The starting design is an 82-residue minibinder that rests two strands, nearby loops and a helix against its target, a nucleotidyltransferase family protein.

Target sequence: MLKTAILLVGGKALRLRPYTENIPKCMVEVNGRPLIEWIFEWLKENGIRNIILGVAYKKEVIMNYLGDGSKLGLNIKYNDHSAATGTGEAIRLAIENCQVNDENFIAMNGDELSDISLKNLLRFHLEHEGLATMVTAPLRSQFGVVEIDENHTVTNFKEKPVINNKFVNAGIYIFNRGIKEYLPEKGRLEETTFVNLAKEGKLKSFKYFGFWNTLNTSKDLENMKKSVENLKI

Starting binder: MKFEFELKKEGKTFYDLYAKRFNDNGEFESENSTQASIEDTEDGSLDSAVKKMVEQYANILKERGVNVSPEEILKQYKEQFQ

Co-folded model of the target and the binder:
Amino acid sequence: MLKTAILLVGGKALRLRPYTENIPKCMVEVNGRPLIEWIFEWLKENGIRNIILGVAYKKEVIMNYLGDGSKLGLNIKYNDHSAATGTGEAIRLAIENCQVNDENFIAMNGDELSDISLKNLLRFHLEHEGLATMVTAPLRSQFGVVEIDENHTVTNFKEKPVINNKFVNAGIYIFNRGIKEYLPEKGRLEETTFVNLAKEGKLKSFKYFGFWNTLNTSKDLENMKKSVENLKI
Amino acid sequence: MKFEFELKKEGKTFYDLYAKRFNDNGEFESENSTQASIEDTEDGSLDSAVKKMVEQYANILKERGVNVSPEEILKQYKEQFQ
Repeated sequence: MLKTAILLVGGKALRLRPYTENIPKCMVEVNGRPLIEWIFEWLKENGIRNIILGVAYKKEVIMNYLGDGSKLGLNIKYNDHSAATGTGEAIRLAIENCQVNDENFIAMNGDELSDISLKNLLRFHLEHEGLATMVTAPLRSQFGVVEIDENHTVTNFKEKPVINNKFVNAGIYIFNRGIKEYLPEKGRLEETTFVNLAKEGKLKSFKYFGFWNTLNTSKDLENMKKSVENLKI
Repeated sequence: MKFEFELKKEGKTFYDLYAKRFNDNGEFESENSTQASIEDTEDGSLDSAVKKMVEQYANILKERGVNVSPEEILKQYKEQFQ
């Protein structure tokens, strides 16, 4: 059963200035609601009420706004990882300091919005013998993609296409408690934990083809506003 | 255009559908995969999961400017496995 989610919300998001000059990224509003509250609704709709927020940048804004989560129907704990060197260290500290003993739990970046069925994601996770399930999404090019023949002639051009059979890390995971043996003392999940799990065949991909968006730029914010309107109006 | 499919079971209820696409000259153009669970269907059937994966694949092709209906893709899938 999934009961607990660890959300890393400490990012500065310099590319979202001026929106983030005085607030952390997760507090940026999407259609009148902070991004983190959209994420909380998704977690709550899927039965998850125990939230651990990994905080750093502008943590007082987050903590003053959210409190203990009781007004939102949540139980929120905070782990300050201002000195952490990356996502891997941040997750490890959250598990240790907040005493996460769940057999399986959600870990995610606090800027990922989706309509993924966590029931379906958990089913996938429980059906394999790996330690981690990573949500993945089709890779979309940020640029025009060209095909070029041996004579340097462009034979095809597609603007910002989906790249065939390539998938990107969507920043949403289910971890088995055995992940602790793979979490680094320092550094990022992407450079340590995921590399080692993949090498051992213990990192499995849940391919998602529905709505998923991440907030990194002002363009991402505009896309999220449109996507939320299409989901609910 | 022509498709060749491989359906692979990836657990108790999950399946991956691999599709290779060829042009009218029989030349390989691309390969992609999609995924669904039979539990994420109204009737719990493999046929419904395949239909869902074919629809996912059609949407990917549409985004690449390849216009083919999910019905045509499904037709070729059924022809390959009958």

Binder residues 12 to 14 meet a target helix bearing R123, F124 and E127. The binder's third strand runs past target N164, N165 and K207, and its helix covers target V162 and F209. Throughout, residues numbered above 100 are the target's and the rest are the binder's. All structures and binding effects here are inferred by computation, not observed in experiments.

## Candidate 1

What does Q35M do in the third strand?

Result: It gives a better predicted binder, which becomes the running best. Glutamine lies against K207 and hydrogen-bonds to its backbone. Methionine gives up that bond but also reaches F124 and F206. Covering these aromatic rings probably outweighs both this loss and that of S33's backbone bond to N165.

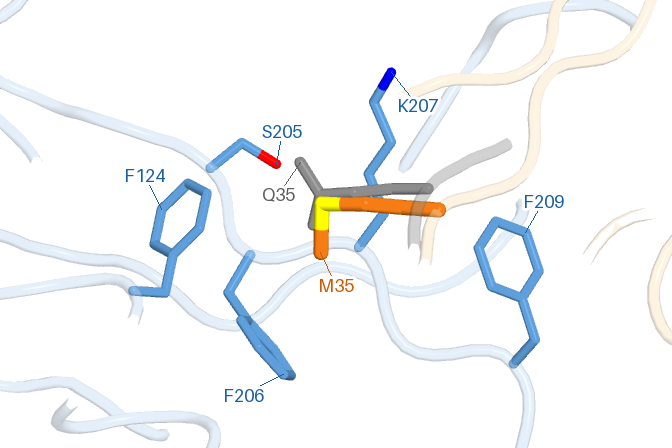
Q35M, with the old side chain gray, the new one orange and target residues, including F124, F206 and K207, blue. Dashes in these pictures mark polar contacts in a single prediction; the description keeps to bonds found in a majority of the models.

## Candidate 2

How does K12Q/Q56Y, in a loop and the helix, fare?

Result: This is a better predicted binder, and both mutations carry forward. Residue 12 keeps its backbone bond to E127, and residue 56 stays against F209. Tyrosine may suit that aromatic neighbor better than glutamine does, but neither mutation is tested alone.

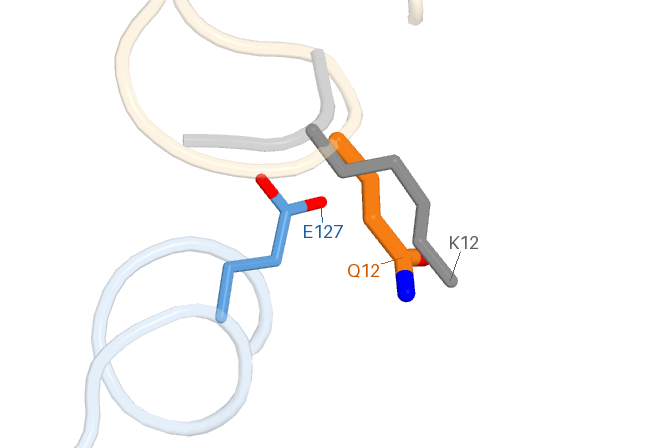
K12Q beside target E127.

## Candidate 3

What happens when M35P puts proline in the third strand?

Result: The candidate is a far poorer predicted binder. It cannot be placed reliably on the target, so its contacts are unknown. Proline lacks both methionine's reach and a backbone NH, and may distort the strand.

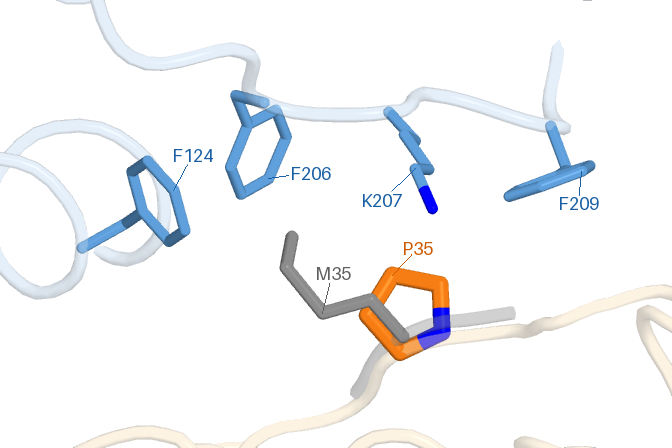
M35P near target F124, F206 and K207.

## Candidate 4

What comes of the loop mutation T13D?

Result: It makes a poorer predicted binder. Threonine hydrogen-bonds to E127 through both backbone and side chain. Aspartate forms a salt bridge with R123 but loses those bonds and brings a negative charge near E127, which F14 also stops touching. New hydrogen bonds from S37 to R123 and D40 to N120 apparently cannot compensate.

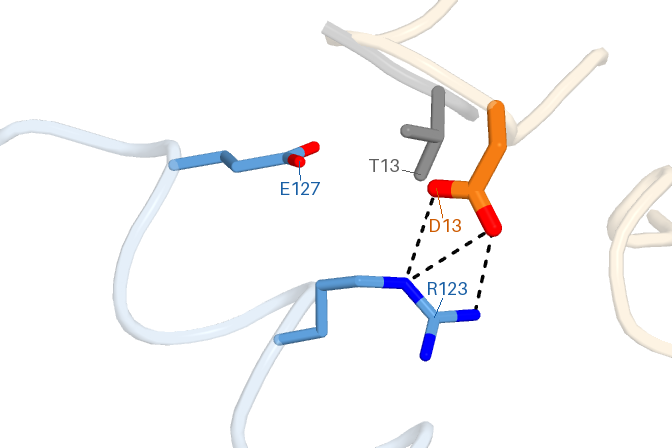
T13D with target R123 and E127.

## Candidate 5

How does D40E/R64N, in a loop and the helix, compare?

Result: The pair yields a better predicted binder and joins the running best. E40 only grazes N120, where aspartate packed. N64 gives up arginine's contacts with K158 and N164, keeps the bond to V162's backbone and settles against V162, as I60 now does too. A closer fit there may explain the gain, though the mutations' effects cannot be separated.

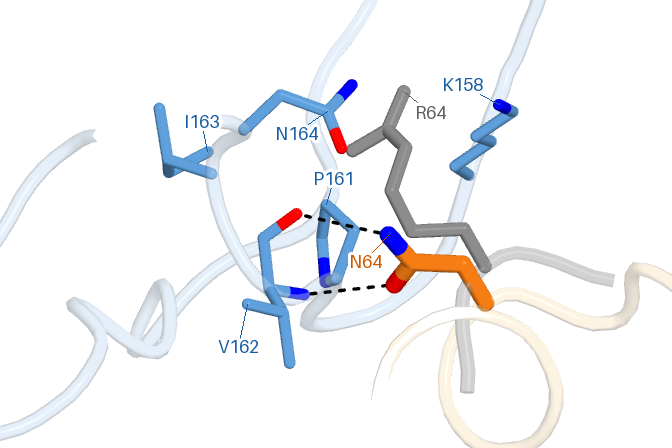
R64N among target K158, V162 and N164.

## Candidate 6

What if T13A trims the loop side chain to a methyl group?

Result: A poorer predicted binder emerges. Alanine hardly reaches R123 or E127, threonine's hydrogen bonds vanish, and F14 leaves E127, although E39 gains a salt bridge with R123. Since alanine adds no charge, threonine's own contacts seem to matter.

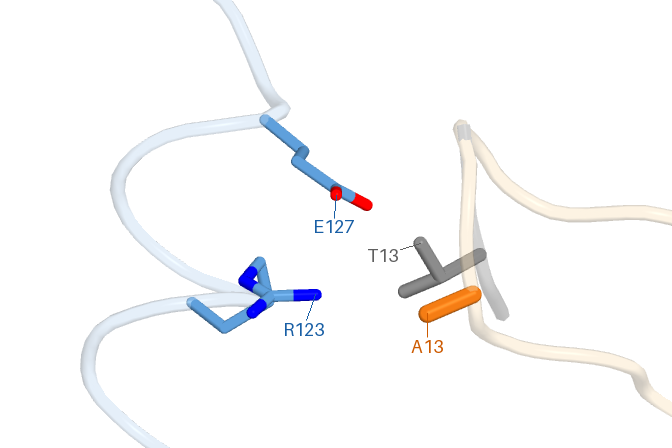
T13A beside target R123 and E127.

## Candidate 7

How does the same loop respond to Q12H/T13K?

Result: The design is a poorer predicted binder. H12 preserves glutamine's contacts. Lysine might be expected to pair with E127, yet it only rests on R123, and F14 loses E127 too. New links from N32 to N165 and E39 to R123 do not rescue it. Losing threonine is the likely cause, given candidates 4 and 6, though H12 may contribute.

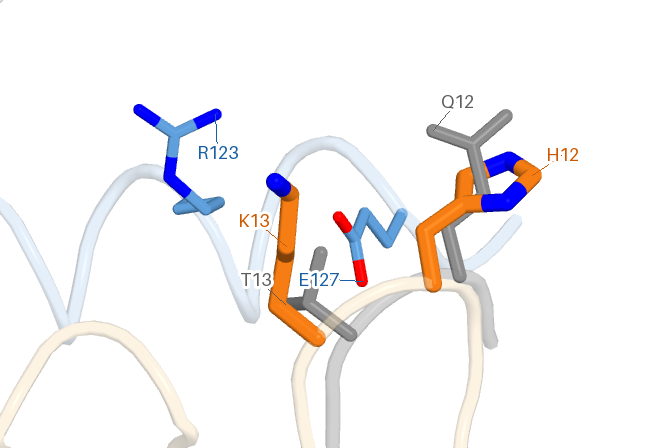
Q12H/T13K with target R123 and E127.

## Candidate 8

What is the effect of F14W/E63S, in the second strand and the helix?

Result: Together they make a poorer predicted binder. Tryptophan retains N120, F124 and F206 and gains a backbone bond to E127, but stops packing against R123 and E127. S63 leaves V162 and reduces the R140 salt bridge to a hydrogen bond. D16 also loses its salt bridge with K207. Either the bulkier ring or the missing charge could be responsible.

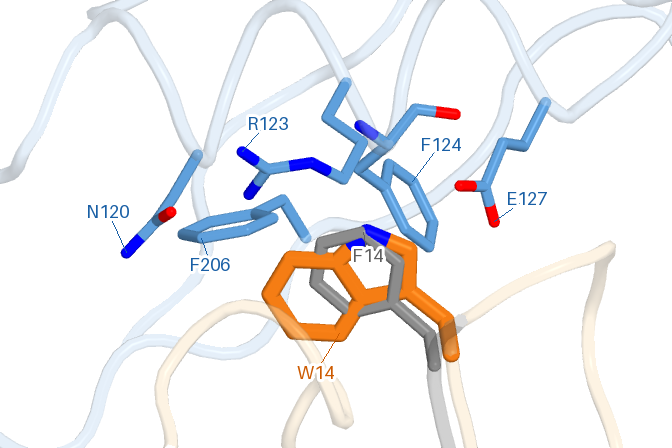
F14W among target N120, R123, F124, E127 and F206.

## Candidate 9

What about D16E/I60V, also in the second strand and the helix?

Result: This candidate is a poorer predicted binder. Glutamate maintains the salt bridge with K207, while the shorter valine touches V162 but no longer F209. Reduced hydrophobic contact is a plausible cause, although the longer acid could carry its own cost.

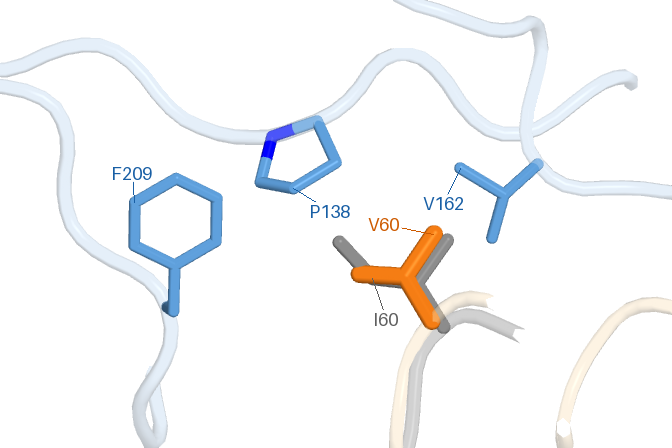
I60V near target P138, V162 and F209.

## Candidate 10

Where does F14L/S33K, in the second and third strands, lead?

Result: It leads to a far poorer predicted binder, with no dependable placement on the target. The mutations remove the ring that meets F124 and F206 and the hydroxyl that bonds to N165 and K207. Lysine might also repel K207, but no contacts are available to confirm a cause.

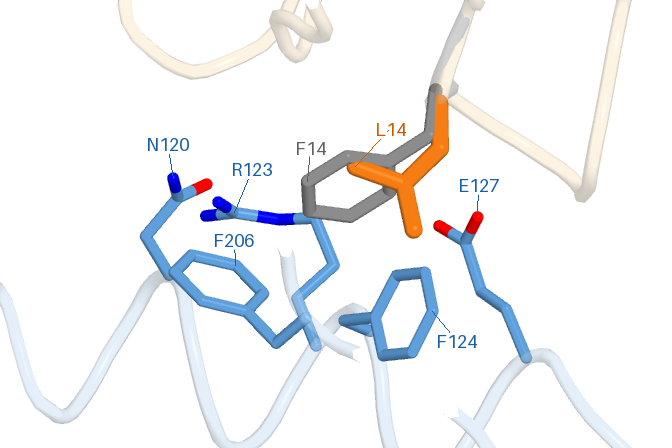
F14L laid onto the earlier design's pose, near target F124 and F206.

## Candidate 11

How does Y18W/E39S, in the second strand and a loop, turn out?

Result: It is a comparable predicted binder, so the running best stands. Y18 only brushes K207, whereas tryptophan lies against N165. Serine touches R123 as glutamate did, suggesting that a charge at position 39 is dispensable.

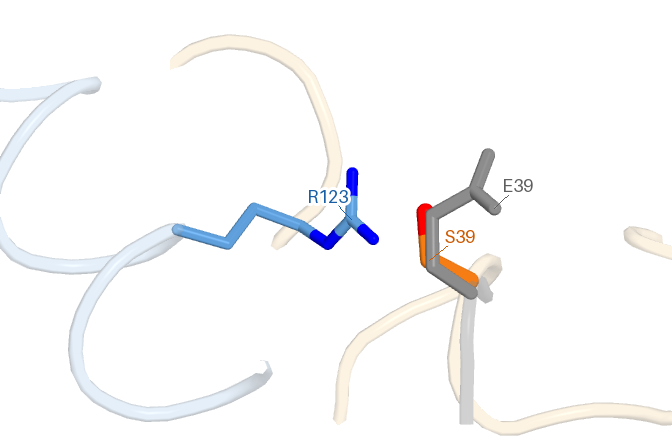
E39S beside target R123.

## Candidate 12

What follows from M35Q/I38S, in the third strand and the loop beyond it?

Result: The outcome is a far poorer predicted binder. Glutamine regains its bond to K207's backbone but abandons F124 and F206. F14 loses N120, while N32 and N64 gain hydrogen bonds. Candidate 1 suggests that losing methionine accounts for part of the drop. Residue 38 makes no lasting target contact in either form, so contacts cannot explain its share, if any.

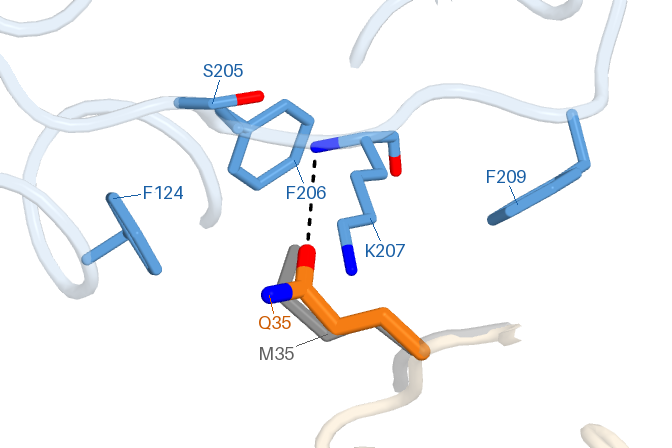
M35Q near target F124, F206 and K207.

## Candidate 13

What does E31M/Y56F do in the third strand and the helix?

Result: The design is about as good a predicted binder as before, and neither mutation is kept. Methionine rests on N165, which glutamate only skimmed. Phenylalanine meets F209 as tyrosine does, hinting that the hydroxyl at position 56 adds little.

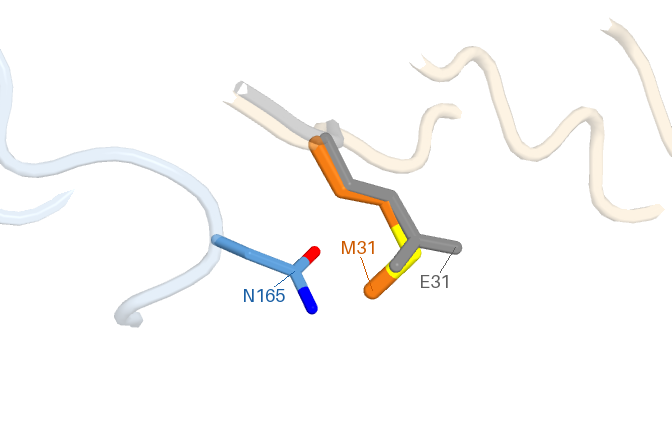
E31M beside target N165.

## Candidate 14

How does M35F/E40L, in the third strand and the following loop, perform?

Result: It produces a poorer predicted binder. Phenylalanine touches the same residues as methionine, leucine closes on N120, and S37 gains a bond to N120, while S30 leaves N164. These contacts do not clearly explain the decline. Perhaps a rigid ring fits less comfortably than flexible methionine.

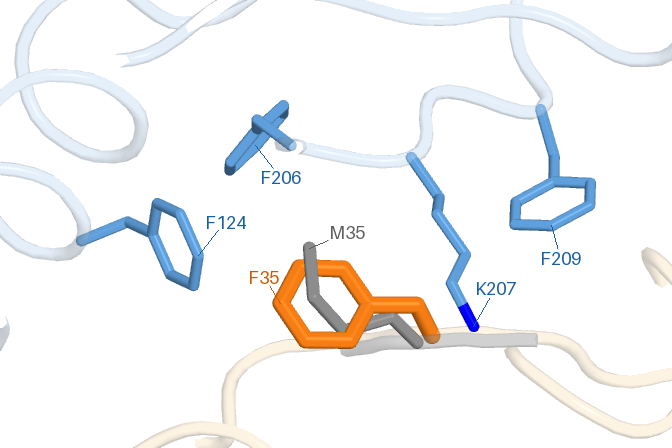
M35F with target F124, F206 and K207.

## Candidate 15

What happens when E39A/E40I removes neighboring acids from that loop?

Result: The candidate is a similar predicted binder and is not carried forward. Alanine still touches R123, and isoleucine makes fuller contact with N120 than glutamate does. These positions appear tolerant, with little to gain from this extra packing.

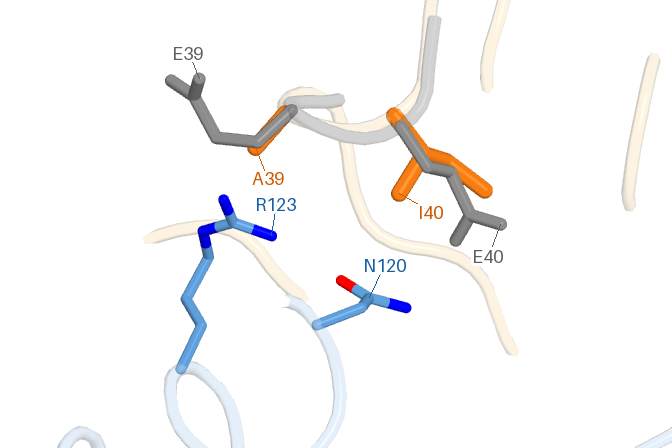
E39A/E40I beside target N120 and R123.

## Candidate 16

What if F14Y/Y18F swaps the aromatic residues at these second-strand positions?

Result: The swap gives a poorer predicted binder. Y14 trades packing against N120 for a hydrogen bond to its backbone and keeps the other contacts. F18 loses tyrosine's faint touch on K207. Burying a hydroxyl at position 14 may cost more than the bond returns, but that mutation is not isolated.

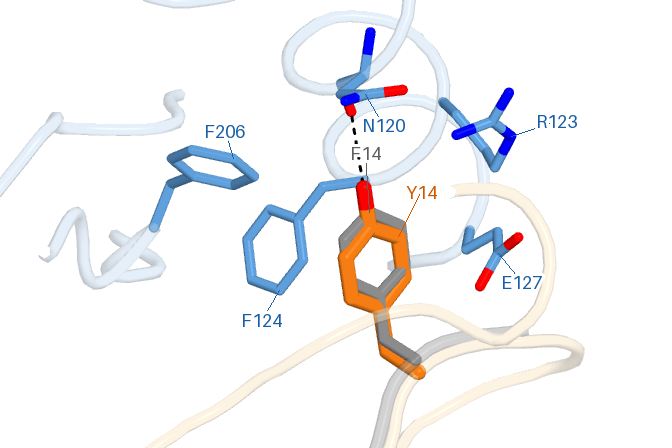
F14Y among target N120, R123, F124, E127 and F206.

## What the predictions favor

The overall best is candidate 5, carrying K12Q/Q35M/D40E/Q56Y/R64N. It is a far better predicted binder than the start, with a confidently modelled interface.

Final binder: MKFEFELKKEGQTFYDLYAKRFNDNGEFESENSTMASIEETEDGSLDSAVKKMVEYYANILKENGVNVSPEEILKQYKEQFQ

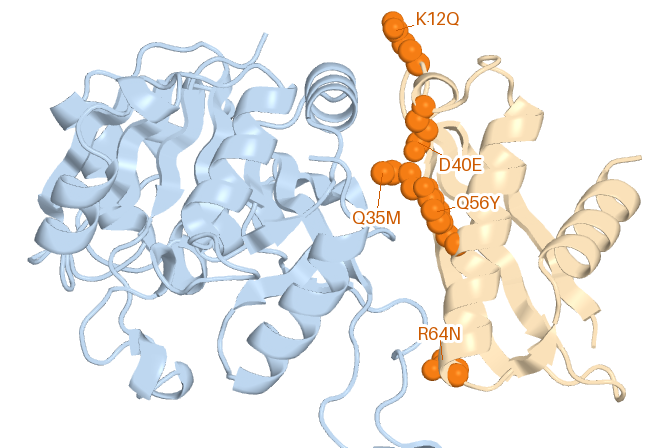
The final complex, with the target pale blue, the binder pale orange and side chains that differ from the start as orange spheres.

The predictions favor hydrophobic cover for target F124 and F206, supplied by methionine at binder position 35 and phenylalanine at 14. Beside them, they favor threonine at 13, small, neutral and hydrogen-bonded to E127. The evidence is firmest at 13 and 35, where single mutations isolate the effects.

On the binder's helix, the favored arrangement sets an aromatic residue at 56 and isoleucine at 60 against F209, with I60 and N64 against V162. Polar contacts complete the interface: S33 hydrogen-bonds to N165 and K207, and acids at 16 and 63 pair with K207 and R140, respectively. Positions 31, 39 and 40 look more permissive.

The predictions argue against proline or glutamine at 35, and against aspartate or alanine at 13. Paired mutations also counsel caution about lysine at 13 or 33, phenylalanine at 35, replacing F14, and shortening I38, I60 or E63. An added hydrogen bond or salt bridge is no assurance of a better predicted binder when the central contacts are disturbed.